# An antibody Fv against the FANK1 fibronectin type-III domain

The starting design is an antibody Fv that sits across strands and adjoining loops of its target, the fibronectin type-III domain of human Fibronectin type 3 and ankyrin repeat domains protein 1 (FANK1).

Target sequence: PPSKPHPPVVGKVTHHSIELYWDLEKKAKRQGPQEQWFRFSIEEEDPKMHTYGIIYTGYATKHVVEGLEPRTLYRFRLKVTSPSGECEYSPLVSVSTTREP

Starting design: VH: QVQLQQSGPGLVKPSQTLSLTCGISGDSVSKDYTMWNWLRQSPSRGLEWLGRTYYHEKWDNDYAVSMKSRITINPDTSRNQFSLQLNSVTPEDTAVYYCARISPKKPDHTDYGMDVWGRGTLVTVSS VL: QSVLTQPPSASGTPGQRVTISCSGSSSFIVRNNINWYQQVPGKPPKLLIYYNDQRPSGVSDRFSGSKSGTSASLAISGLQSEDEADYYCEAFDRRLYVTVFGGGTKLTVL

This is the structural model for those sequences.
């Protein structure tokens, strides 16, 4: 199984969006031809059920989560999936959107 | 393998309470994370979700905004079933009523569809 | 007011590919996953696609789902007369914890 990734890092935050990036995973997880690359997923925790919804899957190391509510706490984790299909999860990161301008 | 068996009267008079029951075989109404839904379908409104009951840490309910003042959905763990009560019915409540399960994803995912449905029960609201 | 909008009807000839759209506000479509159901007359709906593009076991790979921008789509390839049915999109609203359905699309196989 892959090593446990670092949590995504919070970038710019607005009242309706949160930027996440995980560039630290790039060197270890994107080596060689593309079929050997790890896939990344950003998952958001449901605050009531404590389950997860996938928001992004792909090879990028940055994603802007849009369509969010102002002044609202969101929690995210990074999932990395090896070419063989084994996966591992980061710890959660918590971040609140700002108030409306 | 999981089956939902609906029962209840097919005719209800205006102003009375519509009551239906959905029996569950092959699963448990108290299964963690699993959500038990009621819906209805009519030519004028199509397929309409009414509400759900589920257990996660405690029993809880979600109801359609339009139905909140009239609807109650309750589990019955001893009989492994869940019920729908809709108060103060009018002819506009005439529809085929369905129960349906949203199956659990263990801690991983919340966004699943309704994978098991009852056969439907036509309820007519008429004098 | 309808949160998810579907065309009321669609048609195709056997062997063709047909798509059925499901649209909503950009924030709603971005934030929520779309499920699709097939309903043959006289029967309850049957789950066809969940999580935007996943097929439950037993569902033909002729059915596929996708989501892009402000809409989701159901595609049916190799259209067959048995595909004549009503098709509904649905979402679990992650913010309000309610479920919403589109108005349905009646597919006619010519």
């Amino acid at each position: 199984p892959p090593s446990k990734p670092h949590p995504p890092v919070v970038g710019k935050v607005t009242h309706h969006s949160i930027e996440l990036y995980w560039d630290l995973e790039k060197k270890a997880k994107r080596q060689g031809p593309q079929e050997q690359w790890f896939r990344f997923s950003i998952e958001e925790e449901d605050p009531k059920m404590h389950t997860y919804g996938i928001i992004y899957t792909g090879y990028a190391t940055k994603h802007v989560v849009e369509g969010l509510e102002p002044r609202t706490l969101y929690r995210f984790r990074l999932k990395v999936t090896s070419p063989s299909g084994e996966c591992e999860y980061s710890p959660l990161v918590s971040v609140s959107t700002t108030r409306e301008p | 393998q999981v089956q939902l068996q609906q029962s209840g009267p097919g005719l209800v008079k205006p102003s009375q309470t519509l009551s239906l029951t959905c029996g569950i075989s092959g699963d448990s109404v108290s299964k963690d994370y699993t959500m038990w839904n009621w819906l209805r379908q009519s030519p004028s409104r199509g397929l309409e979700w009414l509400g759900r009951t589920y257990y996660h840490e405690k029993w809880d309910n979600d109801y359609a905004v339009s139905m909140k003042s009239r609807i109650t959905i309750n589990p019955d763990t001893s009989r492994n079933q869940f019920s729908l009560q809709l108060n103060s019915v009018t002819p506009e409540d005439t529809a085929v009523y369905y129960c349906a399960r949203i199956s659990p994803k263990k801690p991983d995912h919340t966004d699943y569809g309704m994978d098991v449905w009852g056969r439907g029960t036509l309820v007519t609201v008429s004098s | 007011q309808s949160v998810l909008t579907q065309p009321p009807s669609a048609s195709g000839t056997p062997g063709q590919r047909v798509t059925i759209s499901c649209s909503g506000s950009s924030s709603f479509i971005v934030r929520n996953n779309i499920n699709w159901y097939q309903q043959v007359p006289g029967k309850p709906p049957k789950l066809l696609i969940y999580y935007n593009d996943q097929r439950p076991s037993g569902v033909s790979d002729r059915f596929s789902g996708s989501k892009s921008g402000t809409s989701a789509s159901l595609a049916i390839s190799g259209l067959q007369s048995e595909d004549e049915a009503d098709y509904y999109c649905e979402a679990f609203d992650r913010r309000l914890y309610v479920t919403v359905f589109g108005g349905g699309t009646k597919l006619t196989v010519l």

Binder residues carry a VH or VL label, and unlabelled residues belong to the target. Numbering runs sequentially along each chain. All structures and binding changes here are computed predictions, not laboratory measurements.

CDR-H1 and CDR-H2 gather around the target's K48–M49 loop, while CDR-H3 makes a backbone hydrogen bond with Y52. VL Y97 lies against D46, K48 and M49, and VL arginines pair with E44 and E69. Each step mutates the baseline, the best design so far, and is compared with it.

## The K48–M49 loop and nearby acidic residues

Step 1. What does VL S27G + VL R31G + VL Y97S do?

Result: The variant underperforms badly in silico and is dropped. In the baseline, VL S27 grazes G67, VL R31 forms a salt bridge with E44, and VL Y97 hydrogen-bonds to D46. Such small replacements probably cannot reach these partners, though the variant cannot be placed reliably.

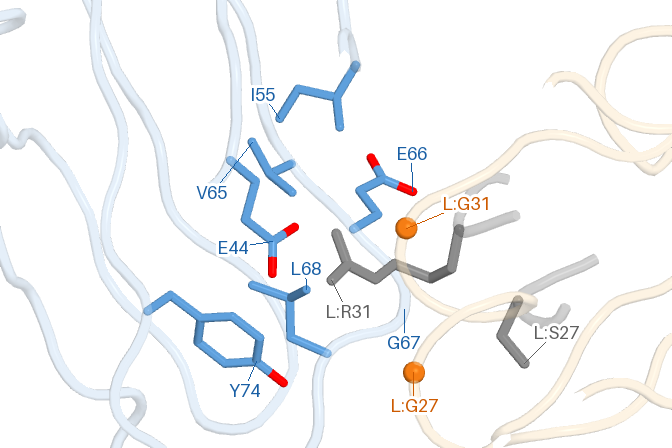
VL R31G and VL S27G near E44, G67 and L68, with old side chains in gray, new ones in orange and target residues in blue. Each close-up shows one of several predicted models, with close polar atoms joined by dashes; the discussion ignores those that don't recur across predictions.

Step 2. How does VH D108Q + VL Y97M fare?

Result: It is expected to be a much weaker binder, so the baseline stays. VH Q108 keeps the backbone bond to Y52. VL M97 still lies against the loop but lacks the hydrogen bond to D46, a plausible cost. VH Y54 and VH H56 also lose hydrogen bonds, although others form elsewhere.

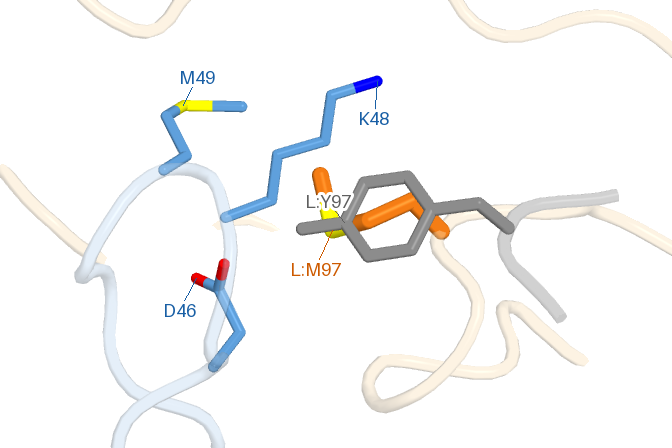
VL Y97M beside D46, K48 and M49.

Step 3. What follows from VH D111A + VL R31K?

Result: The pair is expected to reduce affinity sharply and is discarded. VH D111 has no stable target contact, whereas VL R31 pairs with E44 and rests on G67 and L68. Lysine may not replace arginine's broad, flat tip, or VH D111 may shape its own loop. No dependable pose emerges to settle this.

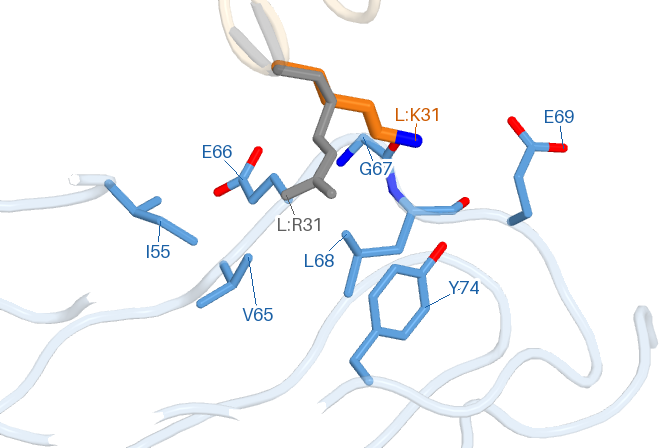
VL R31K, laid onto the earlier design's pose, near E66, G67 and L68.

Step 4. How does VH Y33G + VH H56S compare?

Result: It underperforms the baseline by far in silico and is set aside. The VH Y33 ring covers M49 and T51, while glycine only brushes M49. VH S56 still touches M49 but loses the bond to its backbone. Both losses may loosen the hold on this loop.

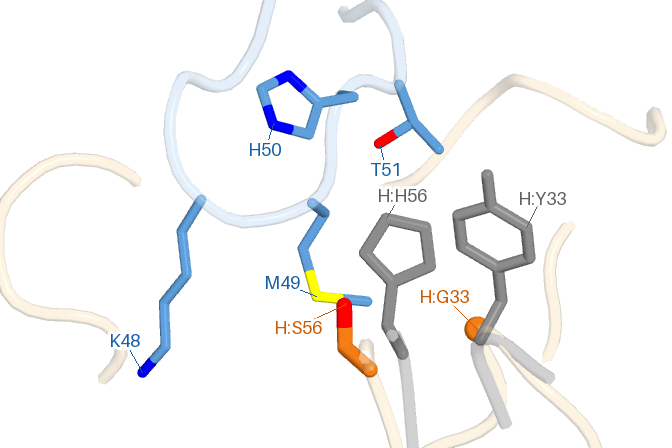
VH H56S and VH Y33G around M49, H50 and T51.

## The T51–I54 strand and its surroundings

Step 5. What is the effect of VH T110S + VL Y51D?

Result: The variant outperforms in silico and becomes the baseline. Where threonine simply rests on T51, VH S110 hydrogen-bonds to T51 and Y52, including a backbone pairing with Y52. The unbranched residue may let CDR-H3 settle closer to the strand, and VH Y112 gains a bond to D46. VL D51 gives up the tyrosine's contacts with I54, but neither mutation's share is isolated.

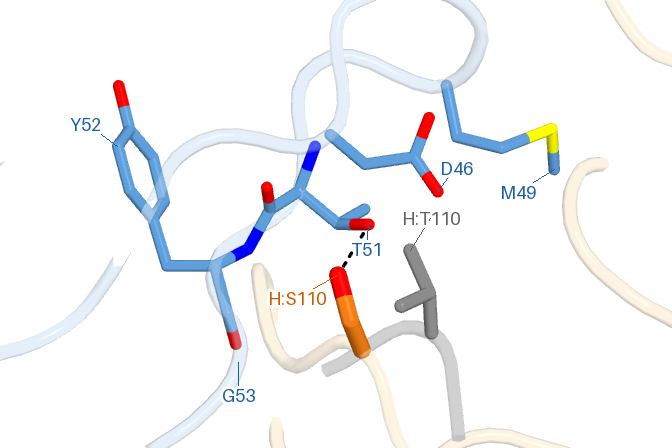
VH T110S beside T51, Y52 and G53.

Step 6. What happens with VH Y33E + VL Y97F?

Result: A much weaker binder is expected, and neither mutation is kept. Glutamate puts a charge where a ring meets M49 and T51, and phenylalanine lacks the hydroxyl to bond with D46. Either could matter, but the variant's placement is too uncertain to tell.

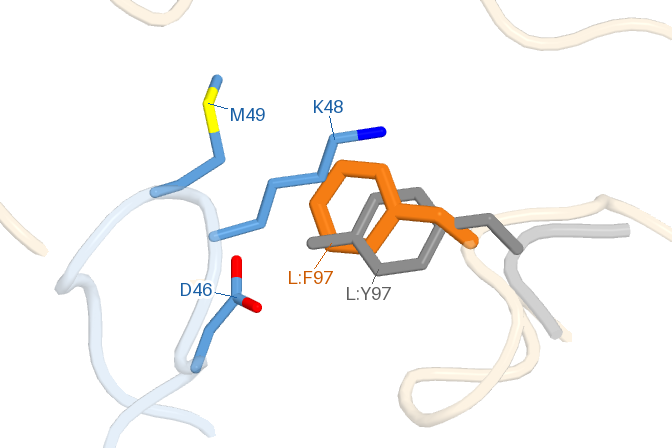
VL Y97F with D46, K48 and M49.

Step 7. How does VH S110Y + VL N33E perform?

Result: It underperforms in silico, leaving the baseline unchanged. VH Y110 keeps the Y52 backbone pairing and bonds to D46, but the hydrogen bonds to T51 go, as does VH Y112's bond to D46. VL E33 loses the asparagine's bond to the I54 backbone. The large ring may displace as much as it adds.

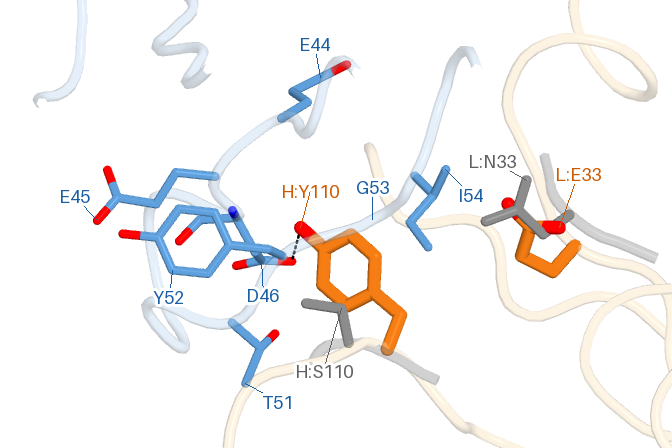
VH S110Y and VL N33E near D46, T51, Y52 and I54.

Step 8. What does VL V30P + VL Y97G do?

Result: These mutations are expected to reduce affinity greatly and are dropped. Glycine removes the ring that meets D46, K48 and M49, while proline may distort CDR-L1 where valine touches E66. The new contacts cannot be modelled with confidence.

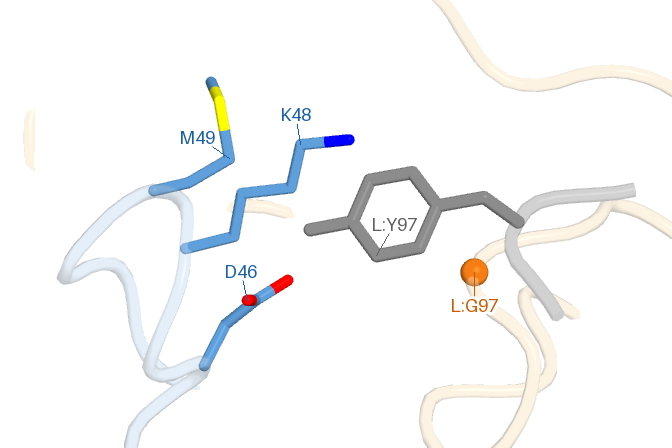
VL Y97G near D46, K48 and M49.

Step 9. Where does VH M35Y + VL R94Q + VL Y97D land?

Result: It underperforms heavily in silico, and the baseline stands. VH M35 normally rests on M49, and VL R94 only skims the target in this baseline. Aspartate in place of VL Y97 would put a negative charge near D46. Repulsion is plausible, though no reliable pose shows it.

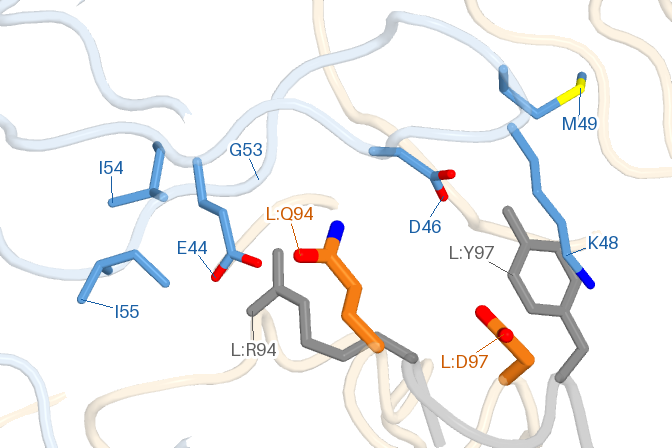
VL Y97D and VL R94Q near E44, D46, K48 and M49.

Step 10. What comes of VH Y33N + VH D108T?

Result: The variant roughly matches the baseline in silico and is not adopted. VH N33 keeps contact with M49 but not T51. VH T108 holds the Y52 backbone bond while losing the packing there and a salt bridge to R77. Neither that bridge nor the VH Y33 ring appears essential.

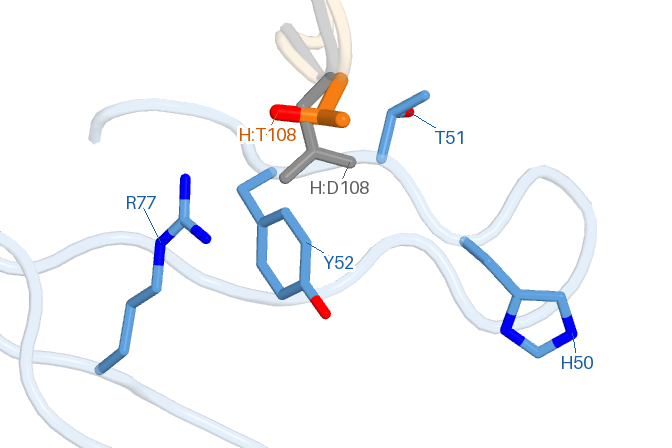
VH D108T beside Y52 and R77.

## The light-chain flank and the heavy-chain loops

Step 11. How does VH Y33F + VL R31Y fare?

Result: It is expected to be a weaker binder and is not kept. VH F33 touches T51 but no longer M49. VL Y31 retains contact with G67 and L68, yet replaces the E44 salt bridge with a hydrogen bond. A neutral ring may suit this acidic patch less well.

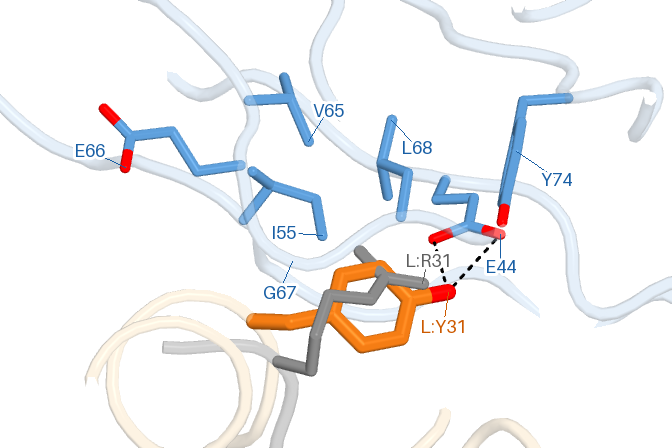
VL R31Y among E44, I55, G67 and L68.

Step 12. What is the effect of VH H56Y + VH D108E + VL V30A?

Result: The combination is expected to reduce affinity markedly, so the baseline stays. Both VH replacements keep their bonds to the target backbone. VH E108 loses Y52 packing and the R77 bridge, and VL A30 loses steady contact with E66. Since step 10 tolerates the same losses at VH 108, the contacts explain this large drop only partly.

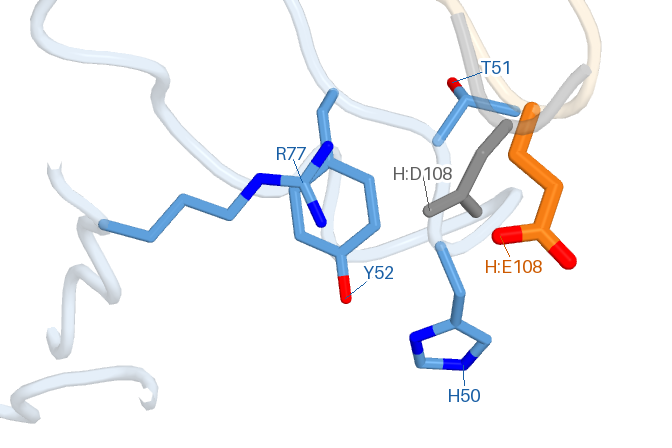
VH D108E near T51, Y52 and R77.

Step 13. What happens with VH D60Q + VH S110A + VL R94Y?

Result: In silico it underperforms by a wide margin and is discarded. VH Q60 loses the salt bridge to K48. VH A110 keeps the Y52 backbone pairing but lacks serine's other hydrogen bonds, and VL 94 stays marginal. The lost polar contacts are a likely cause.

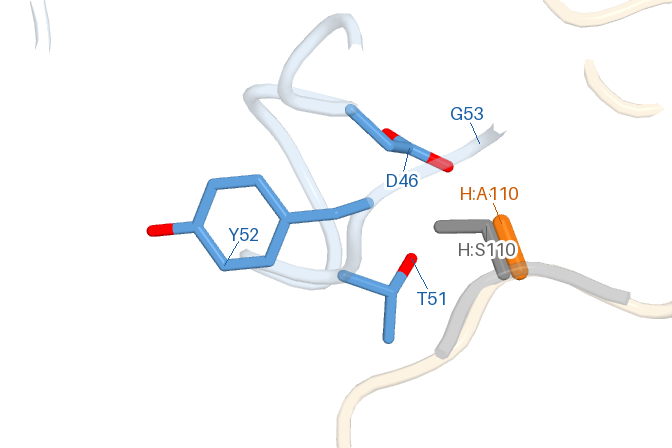
VH S110A beside T51 and Y52.

Step 14. How does VH Y54R + VH E57Q + VH S110D compare?

Result: It is expected to be a stronger binder, and all three mutations enter the baseline. VH R54 trades the tyrosine's K48 contacts for packing and a backbone-directed hydrogen bond at M49. VH Q57 stays peripheral, and VH D110 keeps only the Y52 backbone pairing. New bonds from VH Y33 to the H50 backbone and VH H109 to E43 suggest a broader adjustment that no single mutation can claim.

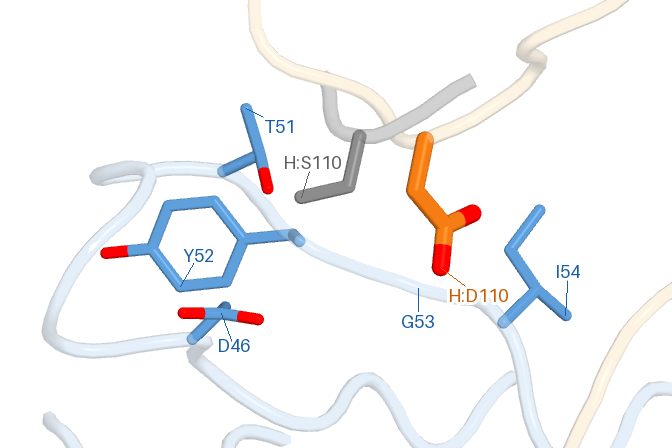
VH S110D near D46, T51 and Y52.

Step 15. What does VH K106Y + VL V30R + VL R95F do?

Result: The variant underperforms severely in silico and is dropped. It removes a positive charge near K79, but also gives up the VL R95 salt bridge to E69 and enlarges the residue touching E66. Those costs may dominate, although no trustworthy pose is available.

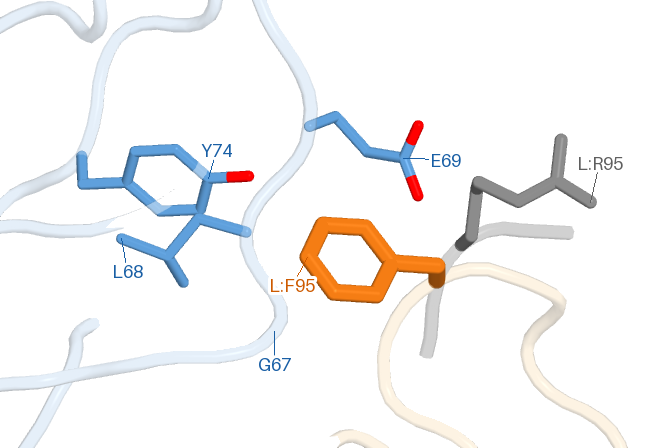
VL R95F beside G67, L68, E69 and Y74.

## The whole interface

The best design comes from step 14 and far outperforms the start in silico. Relative to the start, it carries VH Y54R + VH E57Q + VH T110D + VL Y51D, and its interface is predicted with confidence.

Final design: VH: QVQLQQSGPGLVKPSQTLSLTCGISGDSVSKDYTMWNWLRQSPSRGLEWLGRTRYHQKWDNDYAVSMKSRITINPDTSRNQFSLQLNSVTPEDTAVYYCARISPKKPDHDDYGMDVWGRGTLVTVSS VL: QSVLTQPPSASGTPGQRVTISCSGSSSFIVRNNINWYQQVPGKPPKLLIYDNDQRPSGVSDRFSGSKSGTSASLAISGLQSEDEADYYCEAFDRRLYVTVFGGGTKLTVL

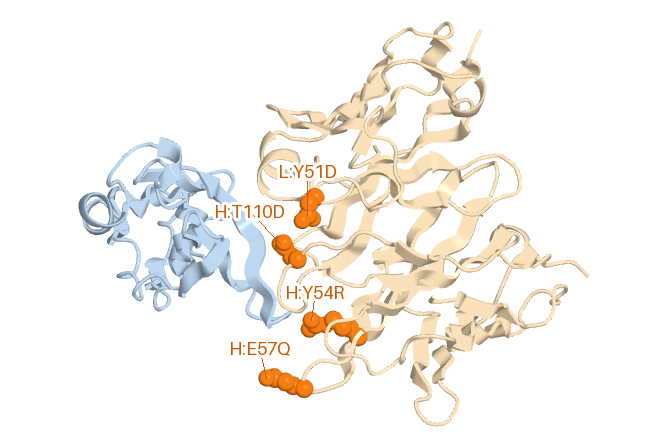
The final complex, with the target in pale blue, the binder in pale orange and side chains that differ from the start as orange spheres.

Because every step combines mutations, preferences at single positions are inferences. Along the target strand, the predictions favor backbone pairing with Y52 through VH 108 and VH 110, with a small polar residue such as serine or aspartate at VH 110. Around the loop, they favor aspartates at VH 60 and VH 62 facing K48, VH M35 and VH R54 against M49, and VH H56 beside H50. Tyrosine at VL 97 supplies both a ring for that loop and a hydroxyl for D46. On the acidic flank, they favor arginines at VL 31, VL 94 and VL 95 facing E44 and E69, with valine at VL 30 against E66.

The predictions argue against replacing VL Y97, VL R31 or VL V30, even with similar residues, against removing the charged partners of K48 and E69, and against placing a bulky ring or alanine at VH 110.